Researcher: How does a binder grip a surface where acidic side chains surround exposed aromatic rings? That is the problem posed by this site on an SMI1/KNR4 family protein from Actinomycetes.

The target sequence is MDTDSTGNPPTTTADRLARIDEVLTLPFPAGEESEDSGARSSGPGHHLLILRASQDFWDDRSPEVVEPAEQEIEVEFSALATALSERWGEPETVDLWPFLDRDDDAGVAPEPIGQLCNLAGSMQVWRVPGGTRWLGLAVGQADPEFPIWLLAGVGESAILPG

The starting 90-residue minibinder is SLQLIMFYNQLDKRLKKKFSKEEREEVKELFKKFMKALKAGDPAMAALYLGKFGSKARELIKDINDKKIEKMFENLKKAMQKELEKLESQ

Computed backbone of the complex, before any changes:
């Protein structure tokens, strides 16, 4: 783990699990913070991570390019979700679509859901044993030109539906 | 960078309440061009698009007198400048 200091995202399921475990030890900061690599952003009540990124699509967004890139990340998502489920039990599926277009002044989604809903349609959520935190895992994309991301979000259990 | 995307999304979500998609489109495209220039490792083009982004975003928001939008804009601009400085020092 530490011998790979290139700043690249984790490349194996084991590396991604170790990254998640590391981030789960971090307190939530009082203000907005980010890692120098750009792969983690944190703030009050949340952490948000990139665990894998595809190529970008500035020059070619055809299905023949995008679909295989997405499939690779979906395979990695499934492997990680299986490993997390072995540790923490069956996840809950949380639909993120209802949080789109919410009025910021009247009903802002608590972070990290507010950002995740702009990136992904749904997430798999585990309540982390021994505390008040959850871990959500999603496949998302900021806009069609940007890379497809394997994302993890950490938040407080009090904000989850149900 | 994840932080730049998050800051842009926060600003845009609030801008959507006051401006149409058409009014916001050029600001969004300039932000994307800045991001592309950062990815390509091109500090001259990143600086160009940061300047254009700043000018167009300021023009869009100058008359709405919304201190939260102004703070969000300044936070995003500062973060973009920081990424440009990192690129220039490589």
């Amino acid at each position: 783990m530490d011998t790979d200091s290139t700043g690249n995202p984790p490349t194996t399921t084991a590396d991604r699990l170790a990254r998640i475990d590391e981030v789960l030890t971090l307190p939530f900061p009082a203000g907005e913070e980010s890692e120098d690599s750009g792969a983690r952003s944190s703030g009050p009540g949340h952490h948000l991570l990139i665990l894998r990124a595809s190529q970008d699509f500035w020059d070619d967004r055809s299905p023949e390019v995008v679909e295989p890139a997405e499939q690779e990340i979906e395979v990695e998502f499934s492997a990680l979700a299986t490993a997390l489920s072995e540790r923490w039990g069956e996840p809950e599926t949380v639909d993120l679509w209802p949080f789109l277009d919410r009025d910021d002044d009247a009903g802002v989604a608590p972070e990290p859901i507010g950002q995740l809903c702009n990136l992904a349609g749904s997430m798999q959520v585990w309540r982390v044993p021994g505390g008040t935190r959850w871990l959500g895992l999603a496949v998302g994309q900021a806009d069609p030109e940007f890379p497809i991301w394997l994302l993890a979000g950490v938040g407080e259990s009090a904000i989850l539906p149900g | 960078s994840l932080q730049l995307i998050m800051f842009y999304n926060q600003l845009d979500k609030r801008l959507k309440k006051k401006f149409s998609k058409e009014e916001r489109e050029e600001v969004k495209e300039l932000f994307k061009k800045f991001m592309k220039a950062l990815k390509a490792g091109d500090p001259a083009m990143a600086a160009l698009y940061l300047g254009k982004f700043g000018s167009k975003a300021r023009e869009l928001i100058k008359d709405i007198n919304d201190k939260k939008i102004e703070k969000m804009f300044e936070n995003l601009k500062k973060a973009m400048q920081k990424e440009l400085e990192k690129l220039e020092s490589q």

Modeller: Every structure and change in binding here is computed, not measured. Mutations are always in the binder, and each round is compared with the reference, the best design so far.

Researcher: N9 in helix 1 grazes target Q115 and N118. Is N9A predicted to be better, worse or the same?

Modeller: Better, so it becomes the reference. A9 rests against target N118, and binder Y8 gains contacts with target D143 and F146. A smaller side chain probably lets the helix settle.

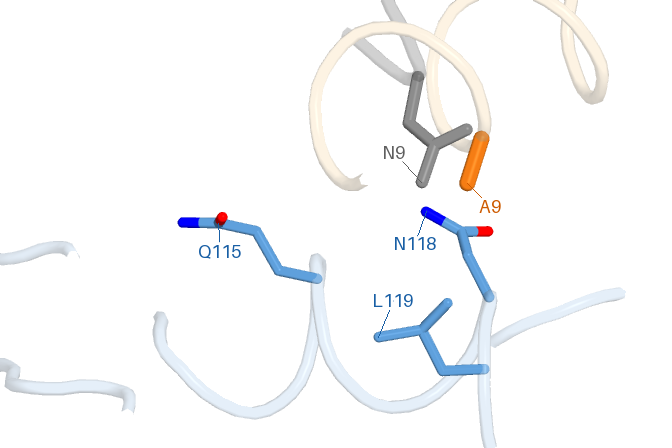
N9A with target Q115, N118 and L119; close-ups show old side chains gray, new ones orange and target residues blue. In every panel, a dashed line is a polar contact in that particular model; the text counts only contacts that most of the models share.

Researcher: Q3 in helix 1 touches target S34, and A9 touches N118. K32 in helix 2 lies against target W58 and pairs with D143 and E145. Tighter or looser after Q3N/A9N/K32F?

Modeller: Much looser, in the prediction. N3 hydrogen-bonds to target S34, N9 makes only glancing contacts, and F32 meets W58 and F146 as the binder shifts. Undoing N9A probably contributes.

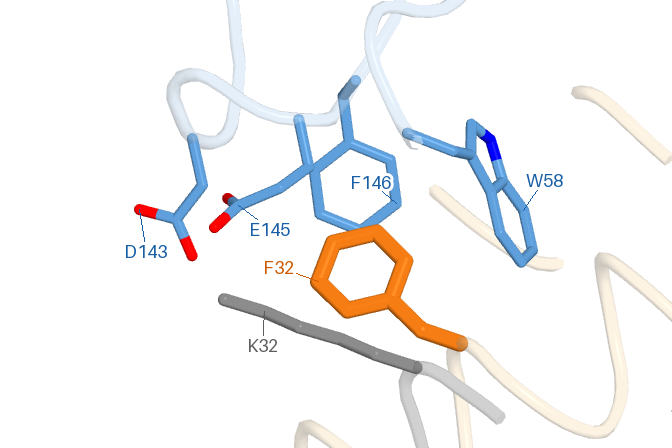
K32F with target W58, D143, E145 and F146.

Researcher: K86 in helix 4 hydrogen-bonds to the backbone of target D36. Does K32R/K86E hold the target more firmly?

Modeller: No, less firmly, as modelled. R32 keeps target W58 but loses both salt bridges, and E86 has no steady partner. Either loss could matter.

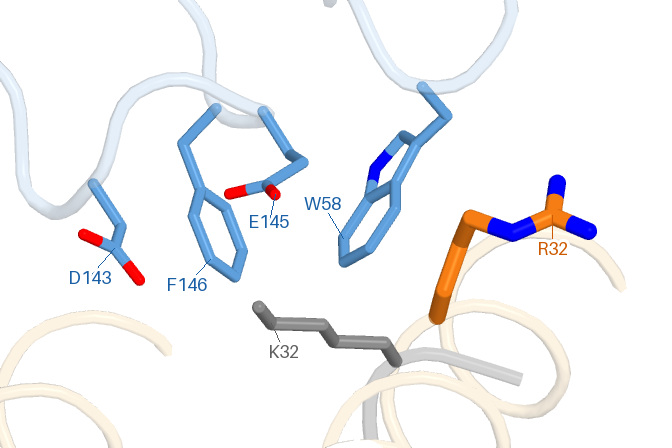
K32R with target W58, D143, E145 and F146.

Researcher: D66, in a loop, has no lasting target contact. How does D66S compare?

Modeller: About the same predicted binding. S66 finds no partner either, and the reference stays.

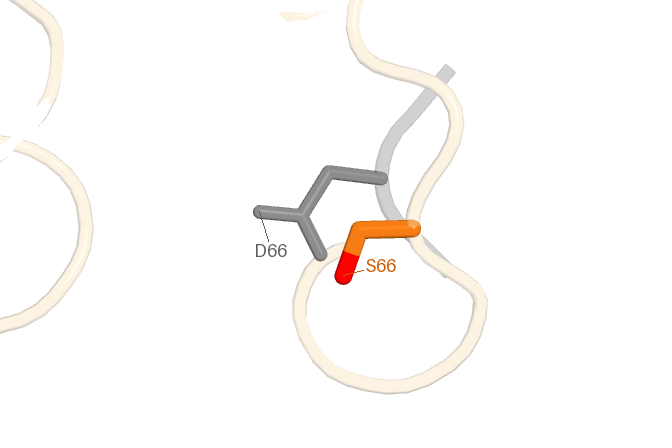
D66S, with the old binder laid onto the new pose and no target residue close enough to draw.

Researcher: M6 in helix 1 touches target L48, Q115 and L119. In helix 2, K36 touches target W58 and K39 pairs with D56. Tighter or looser with M6T/K36I/K39N?

Modeller: Neither, by the prediction. T6 hydrogen-bonds to target Q115, while I36 and N39 lose contact. New salt bridges from binder K16 and K28 may compensate.

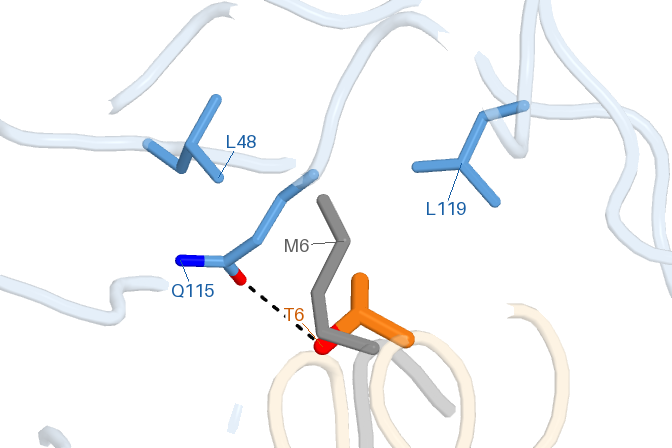
M6T with target L48, Q115 and L119.

Researcher: K32 still lies by target W58, D143 and E145, and D66 remains unpartnered. Is the hold firmer with K32I/D66S?

Modeller: Yes, far more firmly in the model, making this the reference. The binder shifts, I32 nestles against target W58, E145 and F146, and S66 hydrogen-bonds to D104. Since D66S alone changes little, isoleucine is the likelier cause, its branched hydrocarbon suiting the aromatic rings.

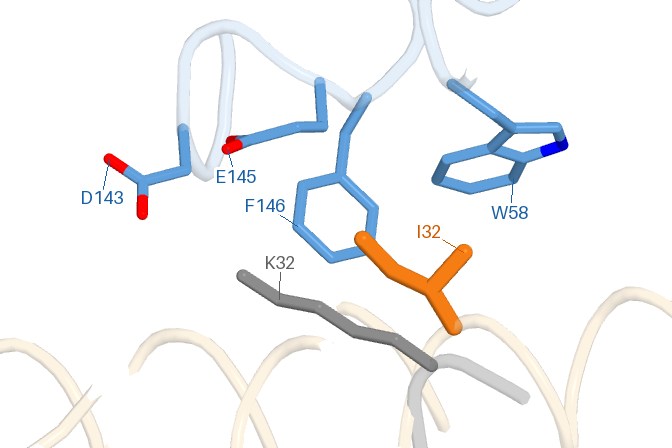
K32I with target W58, D143, E145 and F146.

Researcher: A44 in helix 3 makes no steady target contact. Is A44D better or worse?

Modeller: Predicted to be about the same, so it is not kept. D44 also stays clear of the target.

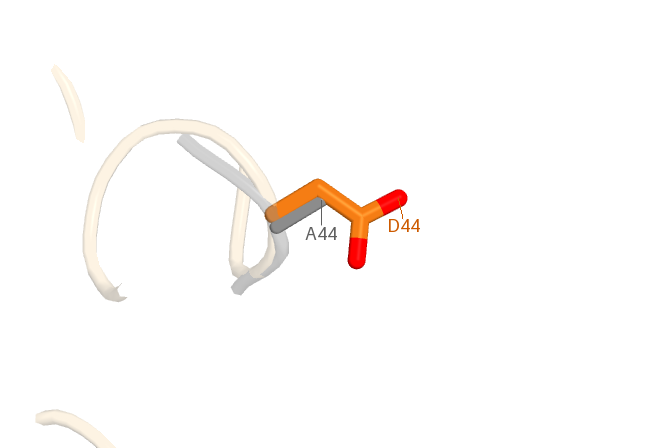
A44D, with no target residue close enough to draw.

Researcher: K16 in helix 1 pairs with target D143, I32 touches W58, E145 and F146, and K36 meets W58 and D59. Tighter or looser after K16A/I32V/K36S?

Modeller: Looser, as computed. V32 keeps the same partners, but A16 and S36 give up their salt bridges. Lost charge pairing or valine's smaller surface could be responsible.

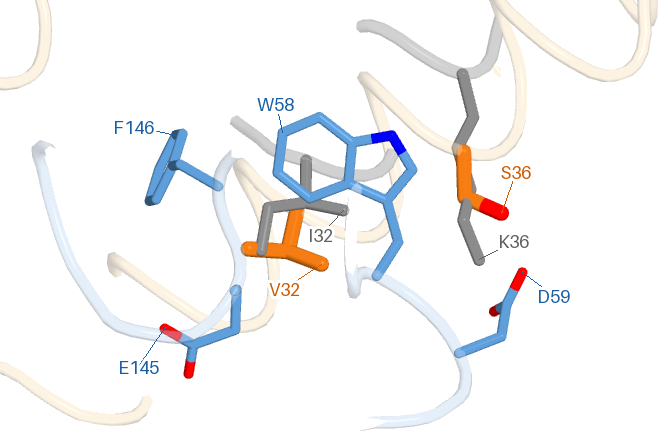
I32V/K36S with target W58, D59, E145 and F146.

Researcher: I5 in helix 1 lies on target F146 and W149, and K68 in helix 4 brushes D103, D104 and G107. Does I5V/K68M bind more firmly?

Modeller: No, about as firmly in the prediction, and the reference stands. V5 keeps only target W149, while M68 settles against D104 and G107, perhaps an even trade.

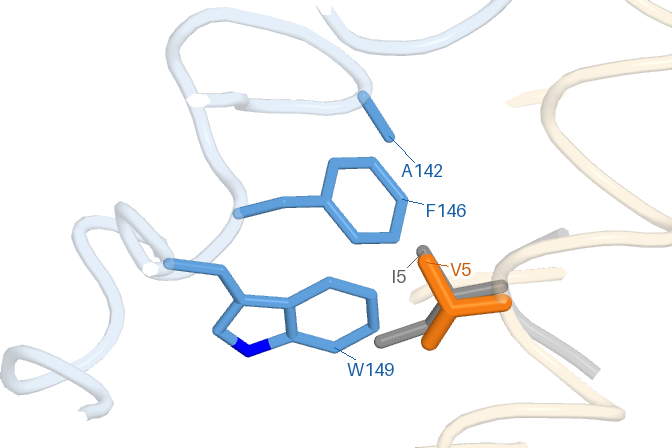
I5V with target A142, F146 and W149.

Researcher: In helix 1, D12 sits near the like-charged target D143, and R14 hydrogen-bonds to N118. K36 pairs with target D59. How does D12N/R14K/K36E fare?

Modeller: Far worse, by prediction. N12 hydrogen-bonds to target D143, but K14 loses N118, and E36 keeps W58 without the salt bridge. Those losses probably outweigh the relieved repulsion.

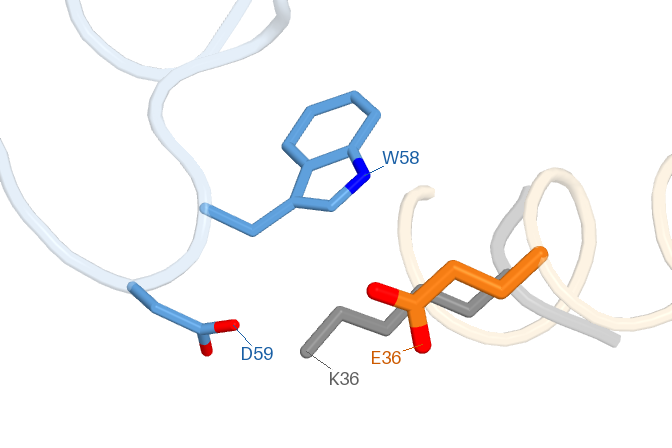
K36E with target W58 and D59.

Researcher: M6 now touches target L48 and W149. Tighter or looser with M6I?

Modeller: Neither, as modelled, so methionine stays. I6 touches target Q115 and L119 instead, suggesting that this position tolerates different packing.

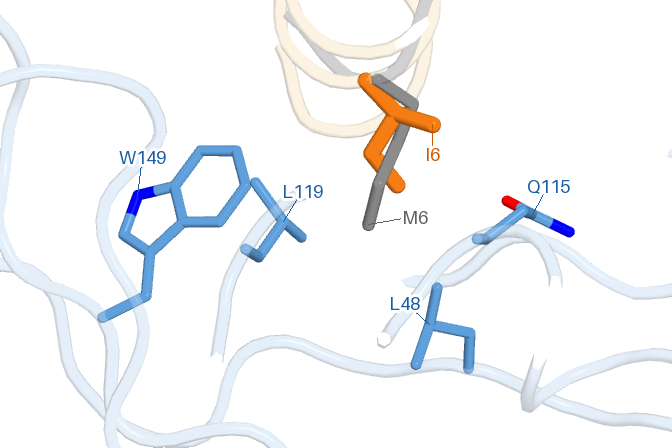
M6I with target L48, Q115, L119 and W149.

Researcher: D12 is near target D143, K13 in helix 1 lies against L100 and N118, and F31 in helix 2 touches F146. Is the grip firmer with D12K/K13P/F31W?

Modeller: No, the predicted grip is far weaker. K12 pairs with target D143 and W31 keeps F146, but P13 loses N118. Proline lacks the backbone hydrogen a helix needs, so it is the main suspect.

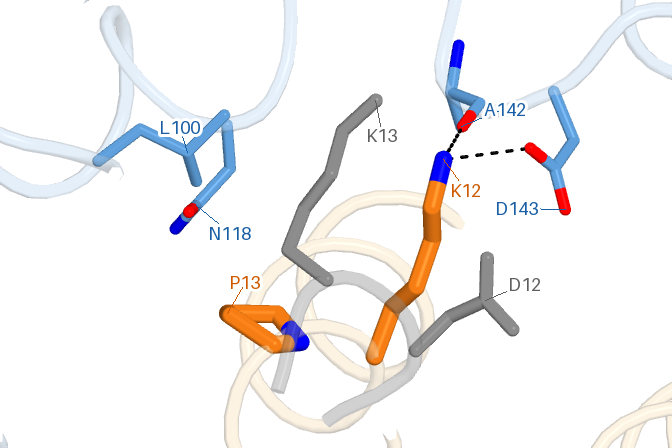
K13P/D12K with target L100, N118, A142 and D143.

Researcher: M6 touches target L48 and W149, Q10 in helix 1 skims N118, and loop residue F19 has no steady partner. Better or worse with M6V/Q10R/F19V?

Modeller: Better in the prediction, and all three carry forward. V6 touches target Q115, V19 stays unpartnered, and R10 pairs with E111 while lying along Q115 and N118. Arginine's reach and charge plausibly help, though its effect is not isolated.

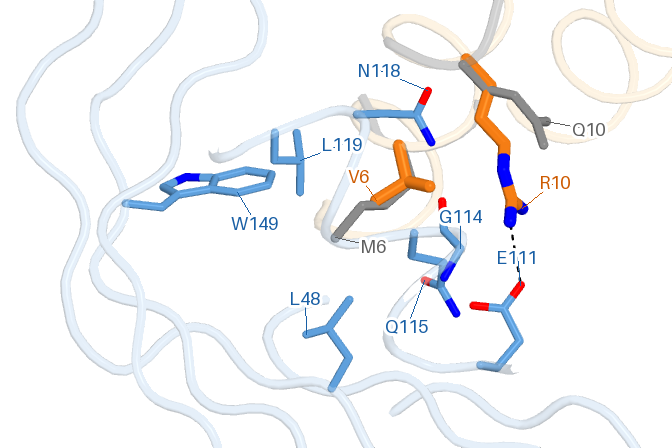
M6V/Q10R with target L48, E111, G114, Q115, N118, L119 and W149.

Researcher: L2 in helix 1 contacts target G38, R40, L48, L49, I50 and W149. I5 touches target F146 and W149, and R14 bonds with D103 and N118. Tighter or looser after L2M/I5Q/R14Y?

Modeller: Much looser, as computed. M2 keeps only target L48, I50 and W149, Q5 puts a polar group against the rings, and Y14 loses both bonds. Each could contribute.

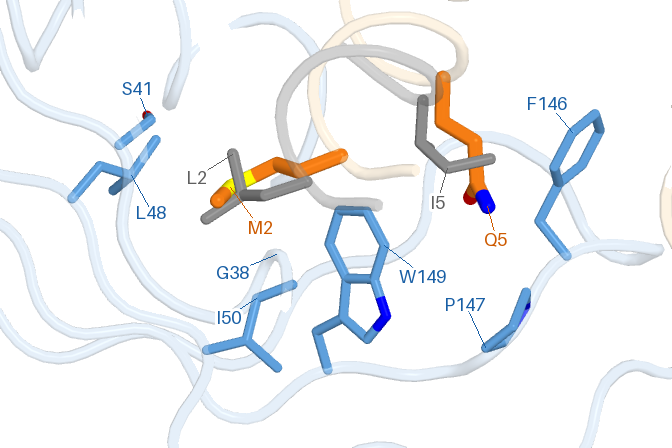
L2M/I5Q with target G38, S41, L48, I50, F146, P147 and W149.

Researcher: I5 and I32 rest on the target's aromatic rings, and A9 on N118 and A142. Does I5T/A9V/I32K hold more firmly?

Modeller: No, less firmly in the model. T5 and V9 keep their partners, but K32 retains only target W58. Reduced hydrophobic packing is a likely cost, and valine may crowd position 9.

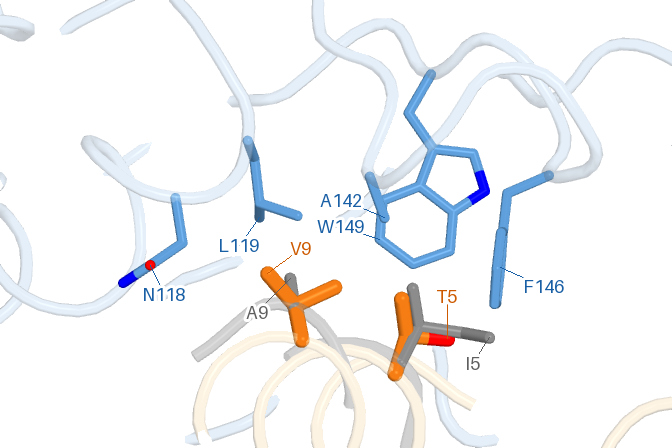
I5T/A9V with target N118, L119, A142, F146 and W149.

Researcher: Y8 in helix 1 touches target F146, R10 pairs with E111, and R24 in helix 2 pairs with D143. How does Y8V/R10Q/R24K compare?

Modeller: Predicted binding is far worse. V8 still reaches target F146, Q10 keeps only N118, and K24 has no steady partner. Losing both salt bridges probably hurts, as may the smaller side chain at 8.

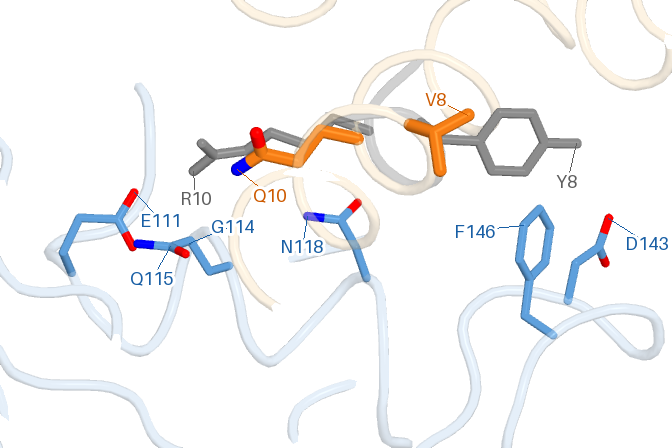
R10Q/Y8V with target E111, G114, Q115, N118, D143 and F146.

Researcher: Q3 hydrogen-bonds to target S41, R14 bonds with D103 and N118, and I32 touches W58, E145 and F146. Tighter or looser with Q3A/R14Q/I32K?

Modeller: Looser, by prediction. A3 and Q14 lose those bonds, and K32 pairs with target E145 and keeps W58 but leaves F146. One new salt bridge apparently cannot offset these losses.

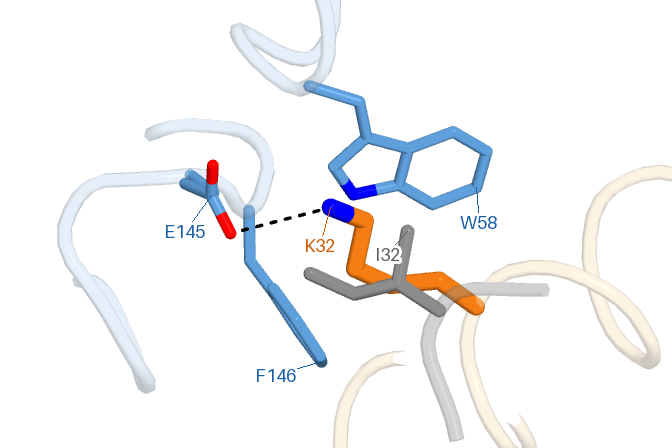
I32K with target W58, E145 and F146.

Researcher: Which design is best overall?

Modeller: The one carrying M6V/N9A/Q10R/F19V/K32I/D66S, predicted to bind far better than the start, with a confidently modelled interface.

Its sequence is SLQLIVFYARLDKRLKKKVSKEEREEVKELFIKFMKALKAGDPAMAALYLGKFGSKARELIKDINSKKIEKMFENLKKAMQKELEKLESQ

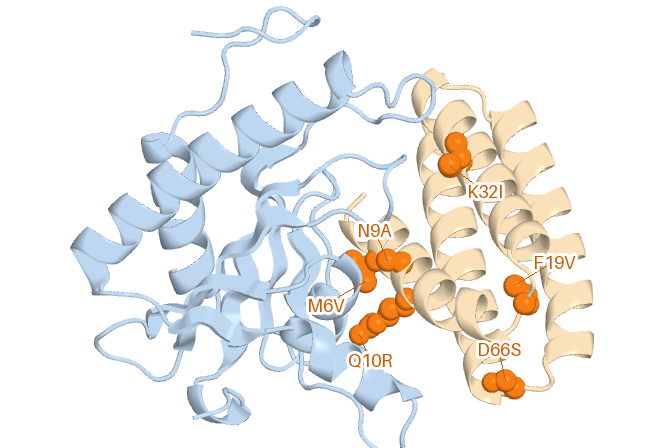
The whole final complex, with the target pale blue, the binder pale orange and side chains that differ from the start as orange spheres.

Researcher: What does this target want from a binder?

Modeller: The predictions favor hydrophobic packing bordered by positive charge. Binder L2 lies against target L48, I50 and W149, while I5, Y8, F31 and I32 cover F146, with I32 also reaching W58. Position 9 suits a small alanine beside target N118, whereas position 6 is tolerant. Around these, binder R10, R14, R24, K28 and K36 pair with target E111, D103, D143, E145 and D59.

The predictions disfavor proline within helix 1, replacing those arginines, polar residues at 5, and lysine or arginine at 32, even with acids nearby. Most of these warnings come from combined mutations, so the blame on any single residue remains an inference.